Biochemist: The target is a RelE/ParE family toxin from a type II toxin-antitoxin system of Maribellus, possibly just one domain of it. The site takes in an N-terminal strand and neighbouring helices, and the binder is a nanobody, numbered sequentially along its chain.

Target sequence: MKLYVLKIHPFAESELMDARKWYNFQKENLGDEFIREVEAKLKQIISNPHRFRKIRSDVRVAVLKRFPFSVVFSIAESHVEIYSFFHHSRNPKIWKRRTK

Starting nanobody: EVQLQASGGGLVQAGGSLRLSCAASGRTFSRRVMAWFRQAPGKEREFVTAITPDGSQTSYTDSVKGRFTISRDNAKNTVYLEMNSLKPEDTAVYYCATDRFLPSVIITSESSYGYWGQGTQVTVSS

This is the structural model for those sequences.
């Protein structure tokens, strides 16, 4: 089984931080629950990134269960690159500029 | 809040070995990814290795695989880097770091790490 390393685009890190803050403001510990679900999805991605649906030629999406977010990523030879933790109500143009 | 103190660096001949230590203070050490990065003169800081909170997964940059081993002792709040078969290109300041807010997933992007030790110099002579 090939184990991929993760790289995360700086704007995706900002999206994650903002979402965590927003959820924690809504309800105590909700942002931490969001982060745990993101981490679980990232583990699934690095163990089998090819099983996730393509939305463009080299861009894939993995949908979270409890939160209206998707992980937008691509597969390189030795790593998985995360472009966005994308809120479903946002315009997809936000992350398309980050892809090649 | 976490404070990280790296130690164990020094001057060593090529082919030699060193063991780096990173002592952490803070009650969340056992719940967080720990990583080592290094910065050679004139170069950007680069990922070397990381280990998950329970030690079940590790990752290594290709240039150190088979030569370096990361381990942790959660009872001592310490992460270790065993460096064997050292080469002159391993010369760098070695930094230990812990995650900003993704504590259980290994990420190789420097920006994902929010707390950093002071670093310890490793110099490998030919």
């Amino acid at each position: 089984m090939k184990l991929y390393v993760l790289k995360i685009h700086p704007f995706a890190e900002s999206e994650l931080m903002d979402a965590r803050k927003w959820y924690n403001f809504q309800k105590e510990n909700l942002g931490d629950e969001f982060i745990r679900e993101v981490e679980a999805k990232l583990k699934q991605i690095i163990s089998n990134p090819h099983r996730f649906r393509k939305i463009r030629s080299d861009v894939r999406v993995a949908v979270l269960k409890r939160f209206p977010f998707s992980v937008v990523f691509s597969i390189a030879e030795s790593h998985v690159e995360i472009y966005s933790f994308f809120h479903h109500s946002r315009n997809p143009k936000i992350w398309k500029r980050r892809t090649k | 809040e976490v404070q990280l103190q790296a130690s164990g660096g020094g001057l060593v001949q090529a082919g030699g070995s060193l063991r780096l230590s990173c002592a952490a203070s803070g009650r969340t050490f056992s719940r967080r990814v720990m990583a080592w990065f290094r910065q050679a003169p004139g170069k950007e800081r680069e990922f070397v290795t990381a280990i998950t909170p329970d030690g079940s997964q590790t990752s290594y940059t290709d240039s150190v695989k088979g030569r370096f081993t990361i381990s942790r002792d959660n009872a001592k709040n310490t992460v270790y880097l065993e460096m064997n078969s050292l080469k002159p290109e391993d010369t760098a300041v070695y930094y230990c770091a812990t995650d900003r807010f993704l504590p259980s997933v290994i990420i190789t992007s420097e920006s994902s790490y929010g707390y950093w030790g002071q670093g310890t110099q490793v110099t490998v002579s030919s």

How do they meet?

Structural biologist: Through CDR3, whose residues 101 to 105 lie against the target's helices while 107 to 109 follow its strand. All structures and binding outcomes here are computer predictions, not measurements. Each mutant is compared with the parent, the best design up to that point.

Biochemist: What does Q57R+I107V do?

Structural biologist: Predicted binding is stronger, and this becomes the parent. In CDR2, Q57 has no steady contact, whereas the longer arginine reaches target L3. V107 covers target L6 and I8 just as isoleucine does, and binder L102 gains target L42. Either replacement could be responsible.

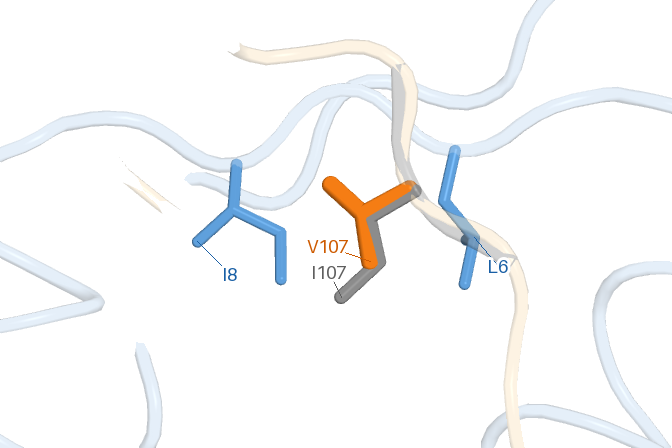
I107V beside target L6 and I8, with the old side chain gray, the new one orange and target residues blue. Only one of the repeated predictions is pictured each time, with dashes for its possible hydrogen bonds; the text follows the consensus of the predictions, so the two can differ.

Biochemist: And F101G+P103D+I106Y?

Structural biologist: It is predicted to bind far worse, with no reliable placement on the target. Glycine removes the ring resting on target M17, aspartate puts a negative charge where proline meets target E39, and tyrosine enlarges a residue that only grazes target L6. Any of these might contribute.

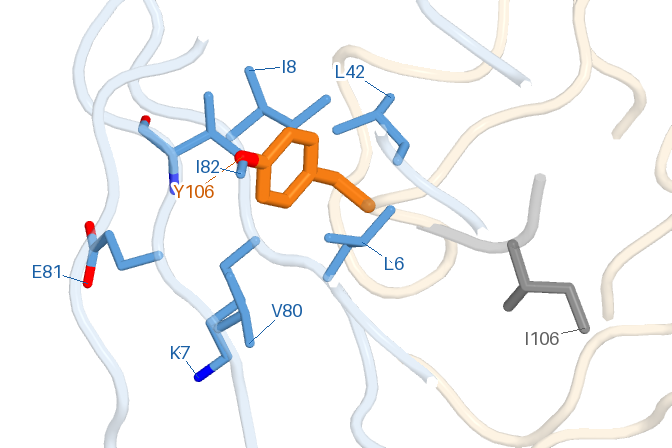
I106Y laid onto the parent's pose, near target L6, K7, I8 and L42.

Biochemist: How about P103H+S104H+T108D?

Structural biologist: That is expected to reduce affinity, and the nanobody docks differently. Positions 103 and 104 leave target E39: H103 goes to the strand, H104 to target E13 and M17. D108 abandons the strand for a salt bridge with target K43. The new contacts apparently cannot make up for the original arrangement.

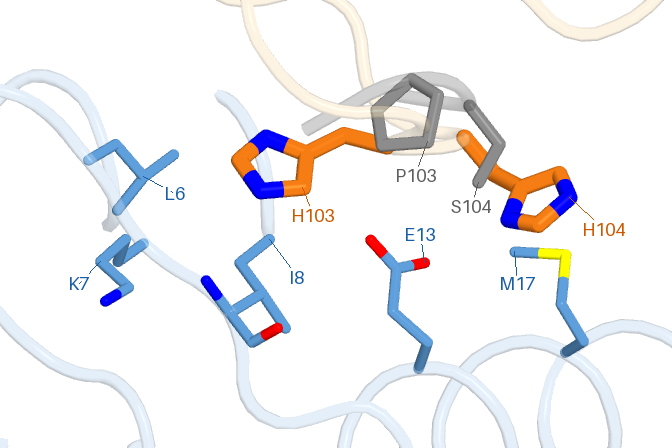
P103H+S104H near target L6, K7, I8, E13 and M17, with the old binder laid onto the new pose.

Biochemist: What happens with L102A?

Structural biologist: Predicted binding is much weaker. Leucine nestles against target L16, E39 and L42, while alanine hardly reaches E39. Binder S111 and S112 also lose hydrogen bonds to target E13. As this is a lone replacement, it suggests that the hydrophobic patch between the helices needs filling.

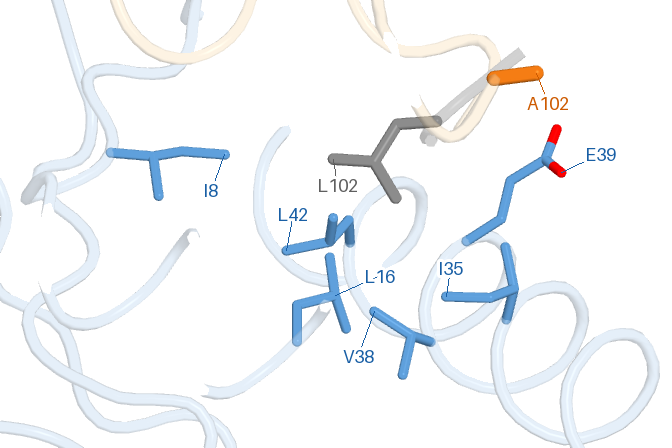
L102A facing target L16, E39 and L42.

Biochemist: And S111N+S112Y?

Structural biologist: The mutant is predicted to bind far worse. Both serines hydrogen-bond to target E13. N111 keeps such a bond and adds one to the backbone of target I8, but Y112 trades its bonds for packing against I8. Binder L102 also slips off target L16, so the added bulk may displace the loop.

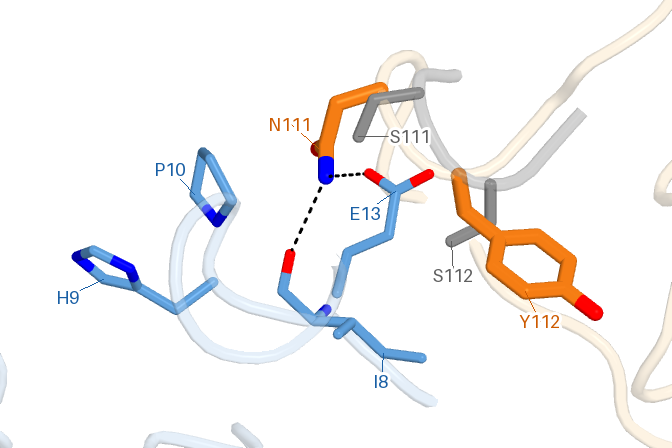
S111N+S112Y beside target I8, P10 and E13.

Biochemist: What about T52I+D99L+T108V?

Structural biologist: This is expected to enhance affinity, and it becomes the parent. V108 gives up threonine's side-chain hydrogen bond but keeps the backbone pairing with target L6, and packs against target K7 as well as V5. Valine suits an extended strand. Positions 52 and 99 make no steady target contact before or after, though removing D99's charge could affect the loop: binder R100 now forms a salt bridge with target E13, and F101 reaches target R20. The credit cannot be divided.

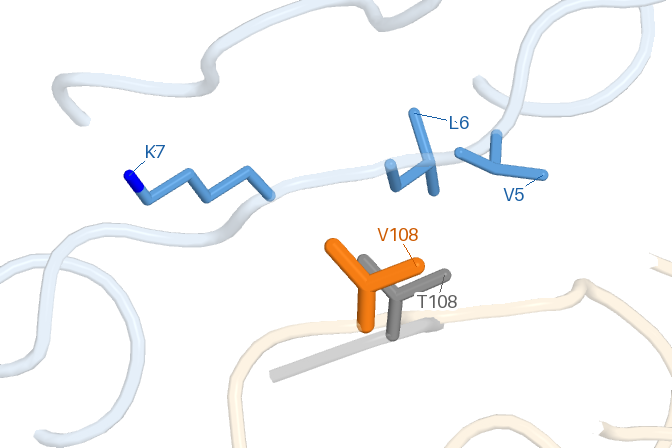
T108V along target V5, L6 and K7.

Biochemist: How does L102F+V108E fare?

Structural biologist: Predicted binding is about the same, so the parent stays. F102 keeps leucine's contacts and adds target I35 and V38. E108 retains the backbone pairing but loses target K7, and binder I106 loses target V5. Gains and losses may cancel, or both replacements may be neutral.

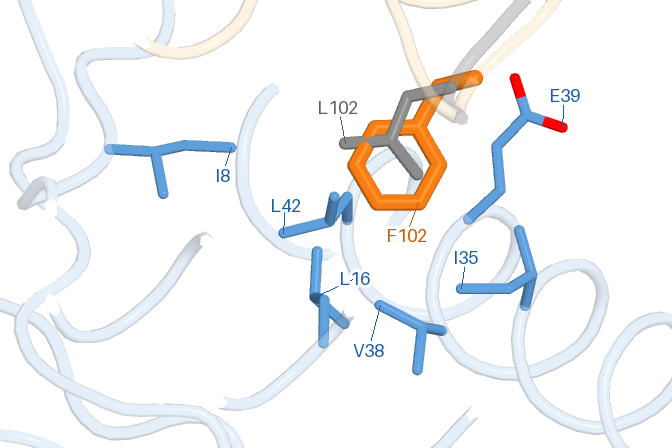
L102F among target L16, I35, V38, E39 and L42.

Biochemist: And F101M+V107L+V108Y?

Structural biologist: It is predicted to bind far worse, and no trustworthy pose emerges. The ring lying on target L16, M17 and R20 becomes a flexible chain, while both valines along the target strand grow larger. Poorer fit at either place is plausible, but there are no new contacts to judge by.

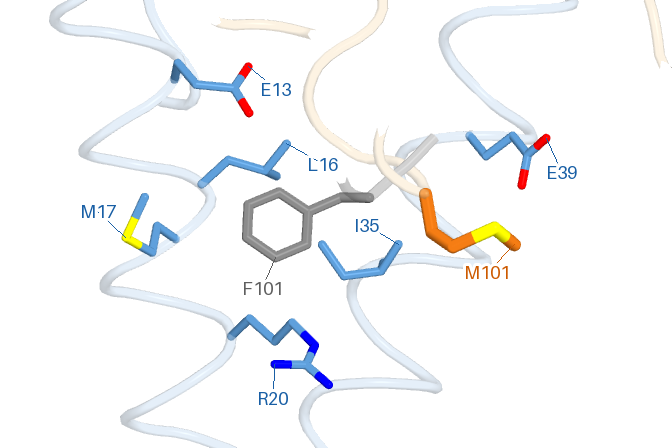
F101M laid onto the parent's pose, near target L16, M17 and R20.

Biochemist: What of R57P+L102V+V107I?

Structural biologist: Predicted binding is weaker. P57 still touches target L3, and I107 still covers target L6 and I8. V102, however, loses target L16 and L42 and only brushes E39, while binder S104 loses a hydrogen bond to E39. As with alanine, a side chain too short for the patch is the likeliest cause.

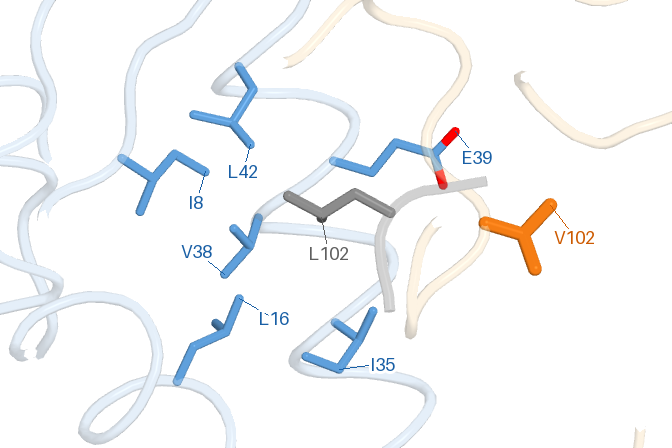
L102V facing target L16, E39 and L42.

Biochemist: And L102I+S111D?

Structural biologist: Expected affinity is essentially unchanged, and neither replacement is kept. Isoleucine, longer than valine, preserves leucine's contacts and adds target V38. D111 rests on target P10 as the serine does. Size seems to matter more than exact shape at 102.

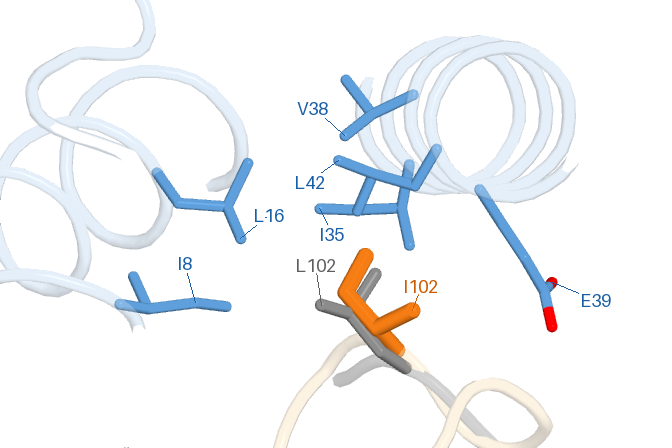
I102 replacing leucine against target L16, V38, E39 and L42.

Biochemist: What does L102P+V108F give?

Structural biologist: A large drop in predicted affinity. P102 leaves leucine's patch for target M17 and I35, binder F101 loses target R20, and binder S104 loses its hydrogen bond to target K43. F108 keeps the strand pairing and even reaches target H79. Proline's constrained backbone may distort the loop, though F108 could share the blame.

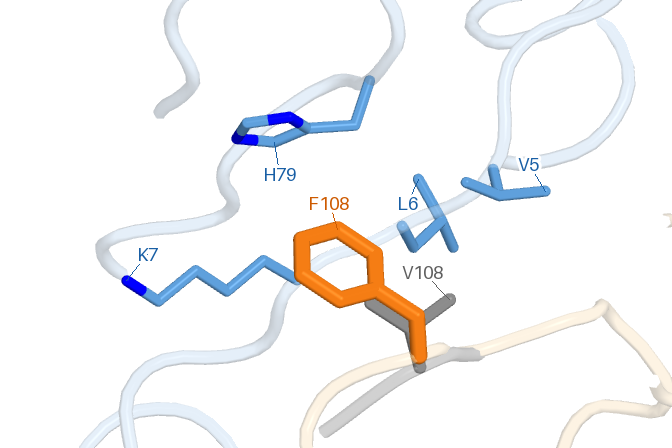
V108F beside target V5, L6, K7 and H79.

Biochemist: And P103A+S112D?

Structural biologist: Predicted binding is far weaker, with no dependable pose. Alanine removes the rigid ring that sits on target E39. Aspartate replaces a hydroxyl bonded to target E13 with a carboxylate, which should repel it. The two effects cannot be separated here.

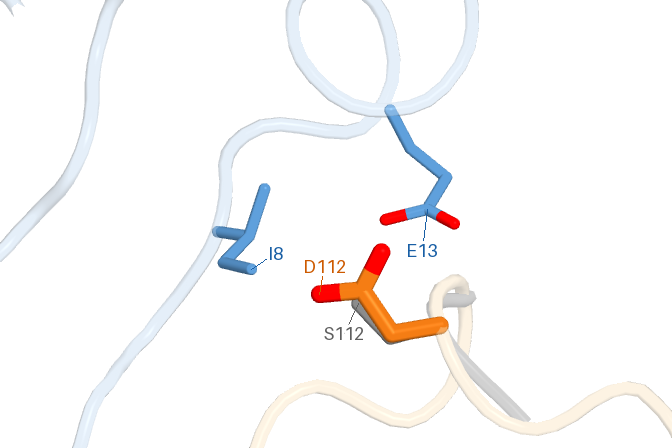
S112D laid onto the parent's pose, near target I8 and E13.

Biochemist: How about L102F+S111R+S112H?

Structural biologist: This mutant is predicted to bind much worse. F102 makes the same contacts as when it was tolerated, which points toward the other replacements. R111 gains a salt bridge with target E13, but H112 merely packs against target I8 and E13, losing serine's hydrogen bond. Binder S109 also loses target K7, perhaps through crowding.

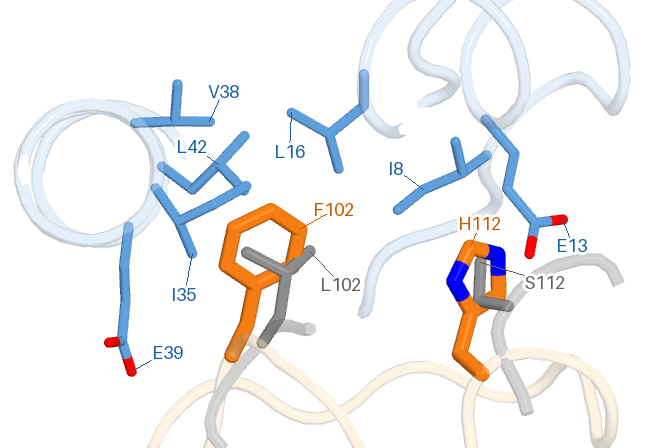
L102F+S112H with target I8, E13, L16, V38 and L42.

Biochemist: What happens with P103F?

Structural biologist: Predicted binding is stronger, and this becomes the parent. Proline touches only target E39, whereas phenylalanine spreads across target L16, I35, V38, E39 and L42. It takes over the patch from binder L102, which loses its contacts there, and binder V105 gains target I46. The ring presumably covers this largely nonpolar surface more fully from position 103.

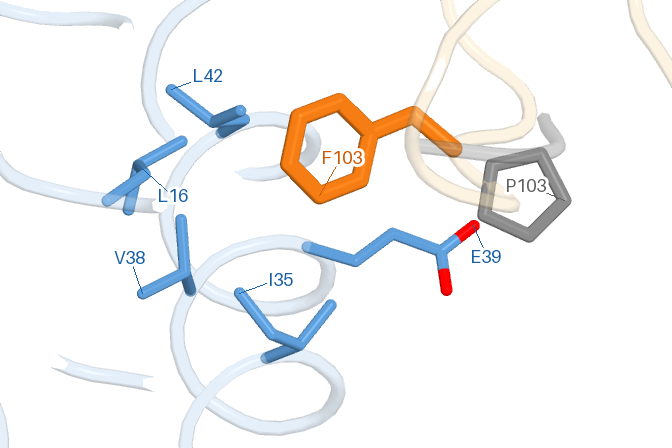
P103F against target L16, I35, V38, E39 and L42.

Biochemist: And S111K+S112Y?

Structural biologist: That is expected to reduce affinity sharply. K111 stays on target P10 and forms a salt bridge with target E13. Y112 exchanges serine's hydrogen bond for bonds to the backbone of target A12 and E13, and packs against target I8. These contacts look favorable and do not explain the drop, although binder S109 again loses target K7.

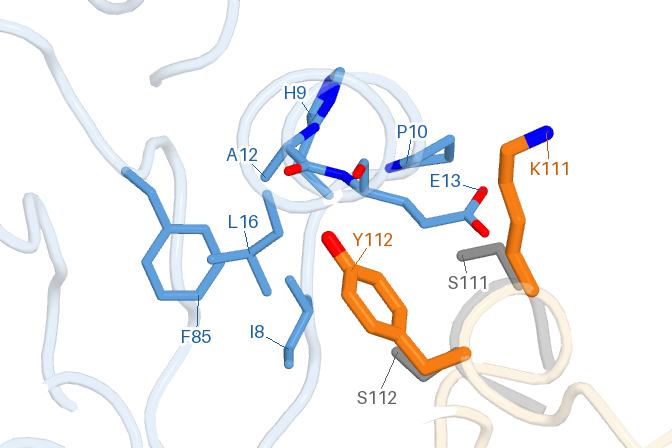
S111K+S112Y near target I8, P10, A12 and E13.

Biochemist: What about S104T+I106F?

Structural biologist: It is predicted to bind about equally well, so the parent stands. Threonine retains a hydroxyl and the hydrogen bonds to target E39 and K43. F106, like isoleucine, packs against target V5 and pairs with the backbone of target L6, an interaction that needs no particular side chain.

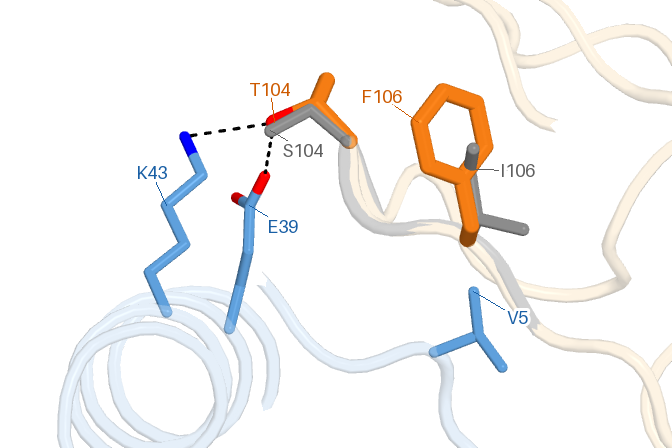
S104T+I106F with target V5, E39 and K43.

Biochemist: And R100G+S112D?

Structural biologist: Predicted binding is much weaker. Glycine loses arginine's salt bridge with target E13 and its packing on target M17, while D112 brings a like charge close to E13. Binder F101 also loses target R20 and I35. Both replacements plausibly make the binder a poorer match for that glutamate.

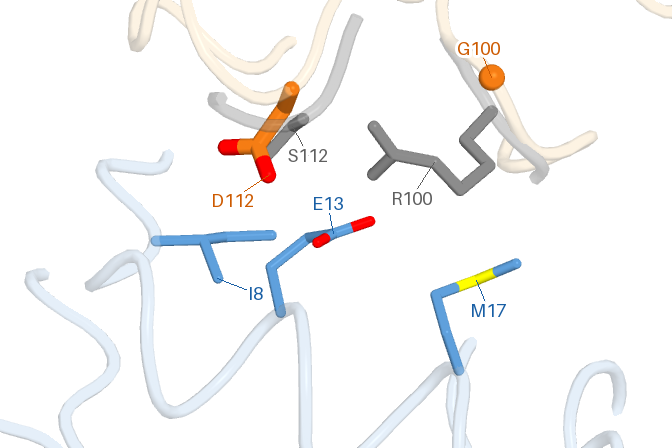
R100G+S112D around target I8, E13 and M17.

Biochemist: How does R57Q+F101H fare?

Structural biologist: Expected affinity barely moves, and the parent is retained. Glutamine now touches target L3 too, so that contact does not require arginine. H101 preserves the packing on target L16, M17 and I35 and hydrogen-bonds to target E13 and R20. A polar ring seems acceptable on this partly charged surface.

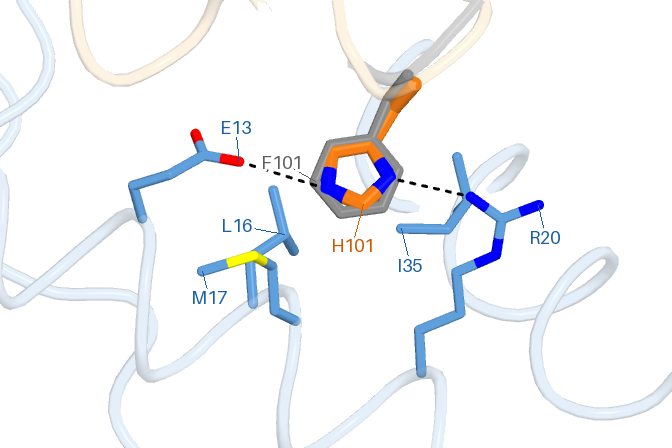
F101H among target E13, L16, M17, R20 and I35.

Biochemist: And R100N+F101W?

Structural biologist: The mutant is predicted to bind worse. N100 offers target E13 a hydrogen bond in place of the salt bridge. W101 keeps target M17 and R20 but loses L16 and I35. Binder F103 withdraws from target L16, V38 and L42, with binder L102 partly moving back in. The larger ring may unseat the loop, though the lost charge could matter too.

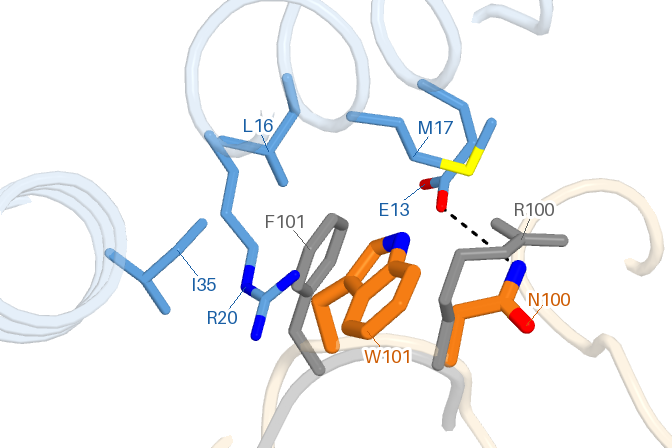
R100N+F101W near target E13, L16, M17, R20 and I35.

Biochemist: Which design comes out best overall?

Structural biologist: The one carrying T52I+Q57R+D99L+P103F+I107V+T108V. It is predicted to bind far better than the starting nanobody, with a confidently modelled interface.

Final nanobody: EVQLQASGGGLVQAGGSLRLSCAASGRTFSRRVMAWFRQAPGKEREFVTAIIPDGSRTSYTDSVKGRFTISRDNAKNTVYLEMNSLKPEDTAVYYCATLRFLFSVIVVSESSYGYWGQGTQVTVSS

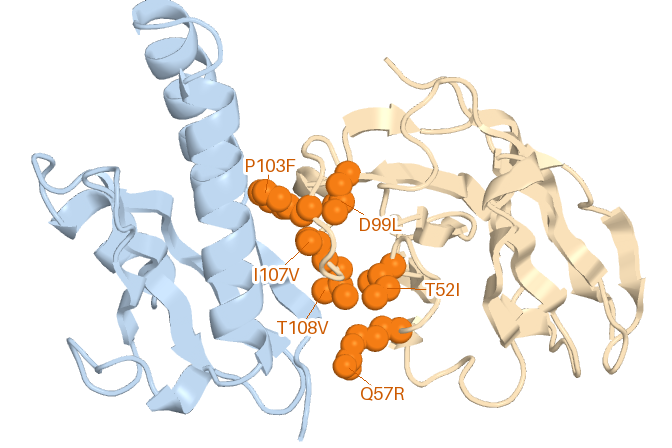
The final complex, with the target pale blue, the binder pale orange and side chains that differ from the start as orange spheres.

Biochemist: So what does this target want from a binder?

Structural biologist: The predictions favor a large hydrophobic side chain on the target's L16, I35, V38 and L42 patch, best supplied by binder F103. With proline at 103, position 102 does that job, accepting leucine, isoleucine or phenylalanine. Beside it, 101 suits a moderate ring, phenylalanine or histidine, and 104 a small hydroxyl for target E39 and K43.

Along the target strand, they favor backbone pairing from binder 106 and 108 to target L6, with valines at 107 and 108 in the best design. Target E13 is best matched by binder R100 and S112.

The predictions argue against leaving the hydrophobic patch underfilled, and against bulk or negative charge at 112. Every mutant replacing that serine is predicted to bind far worse, although each carries other replacements too. Extra contacts or a new salt bridge offer no assurance of stronger predicted binding.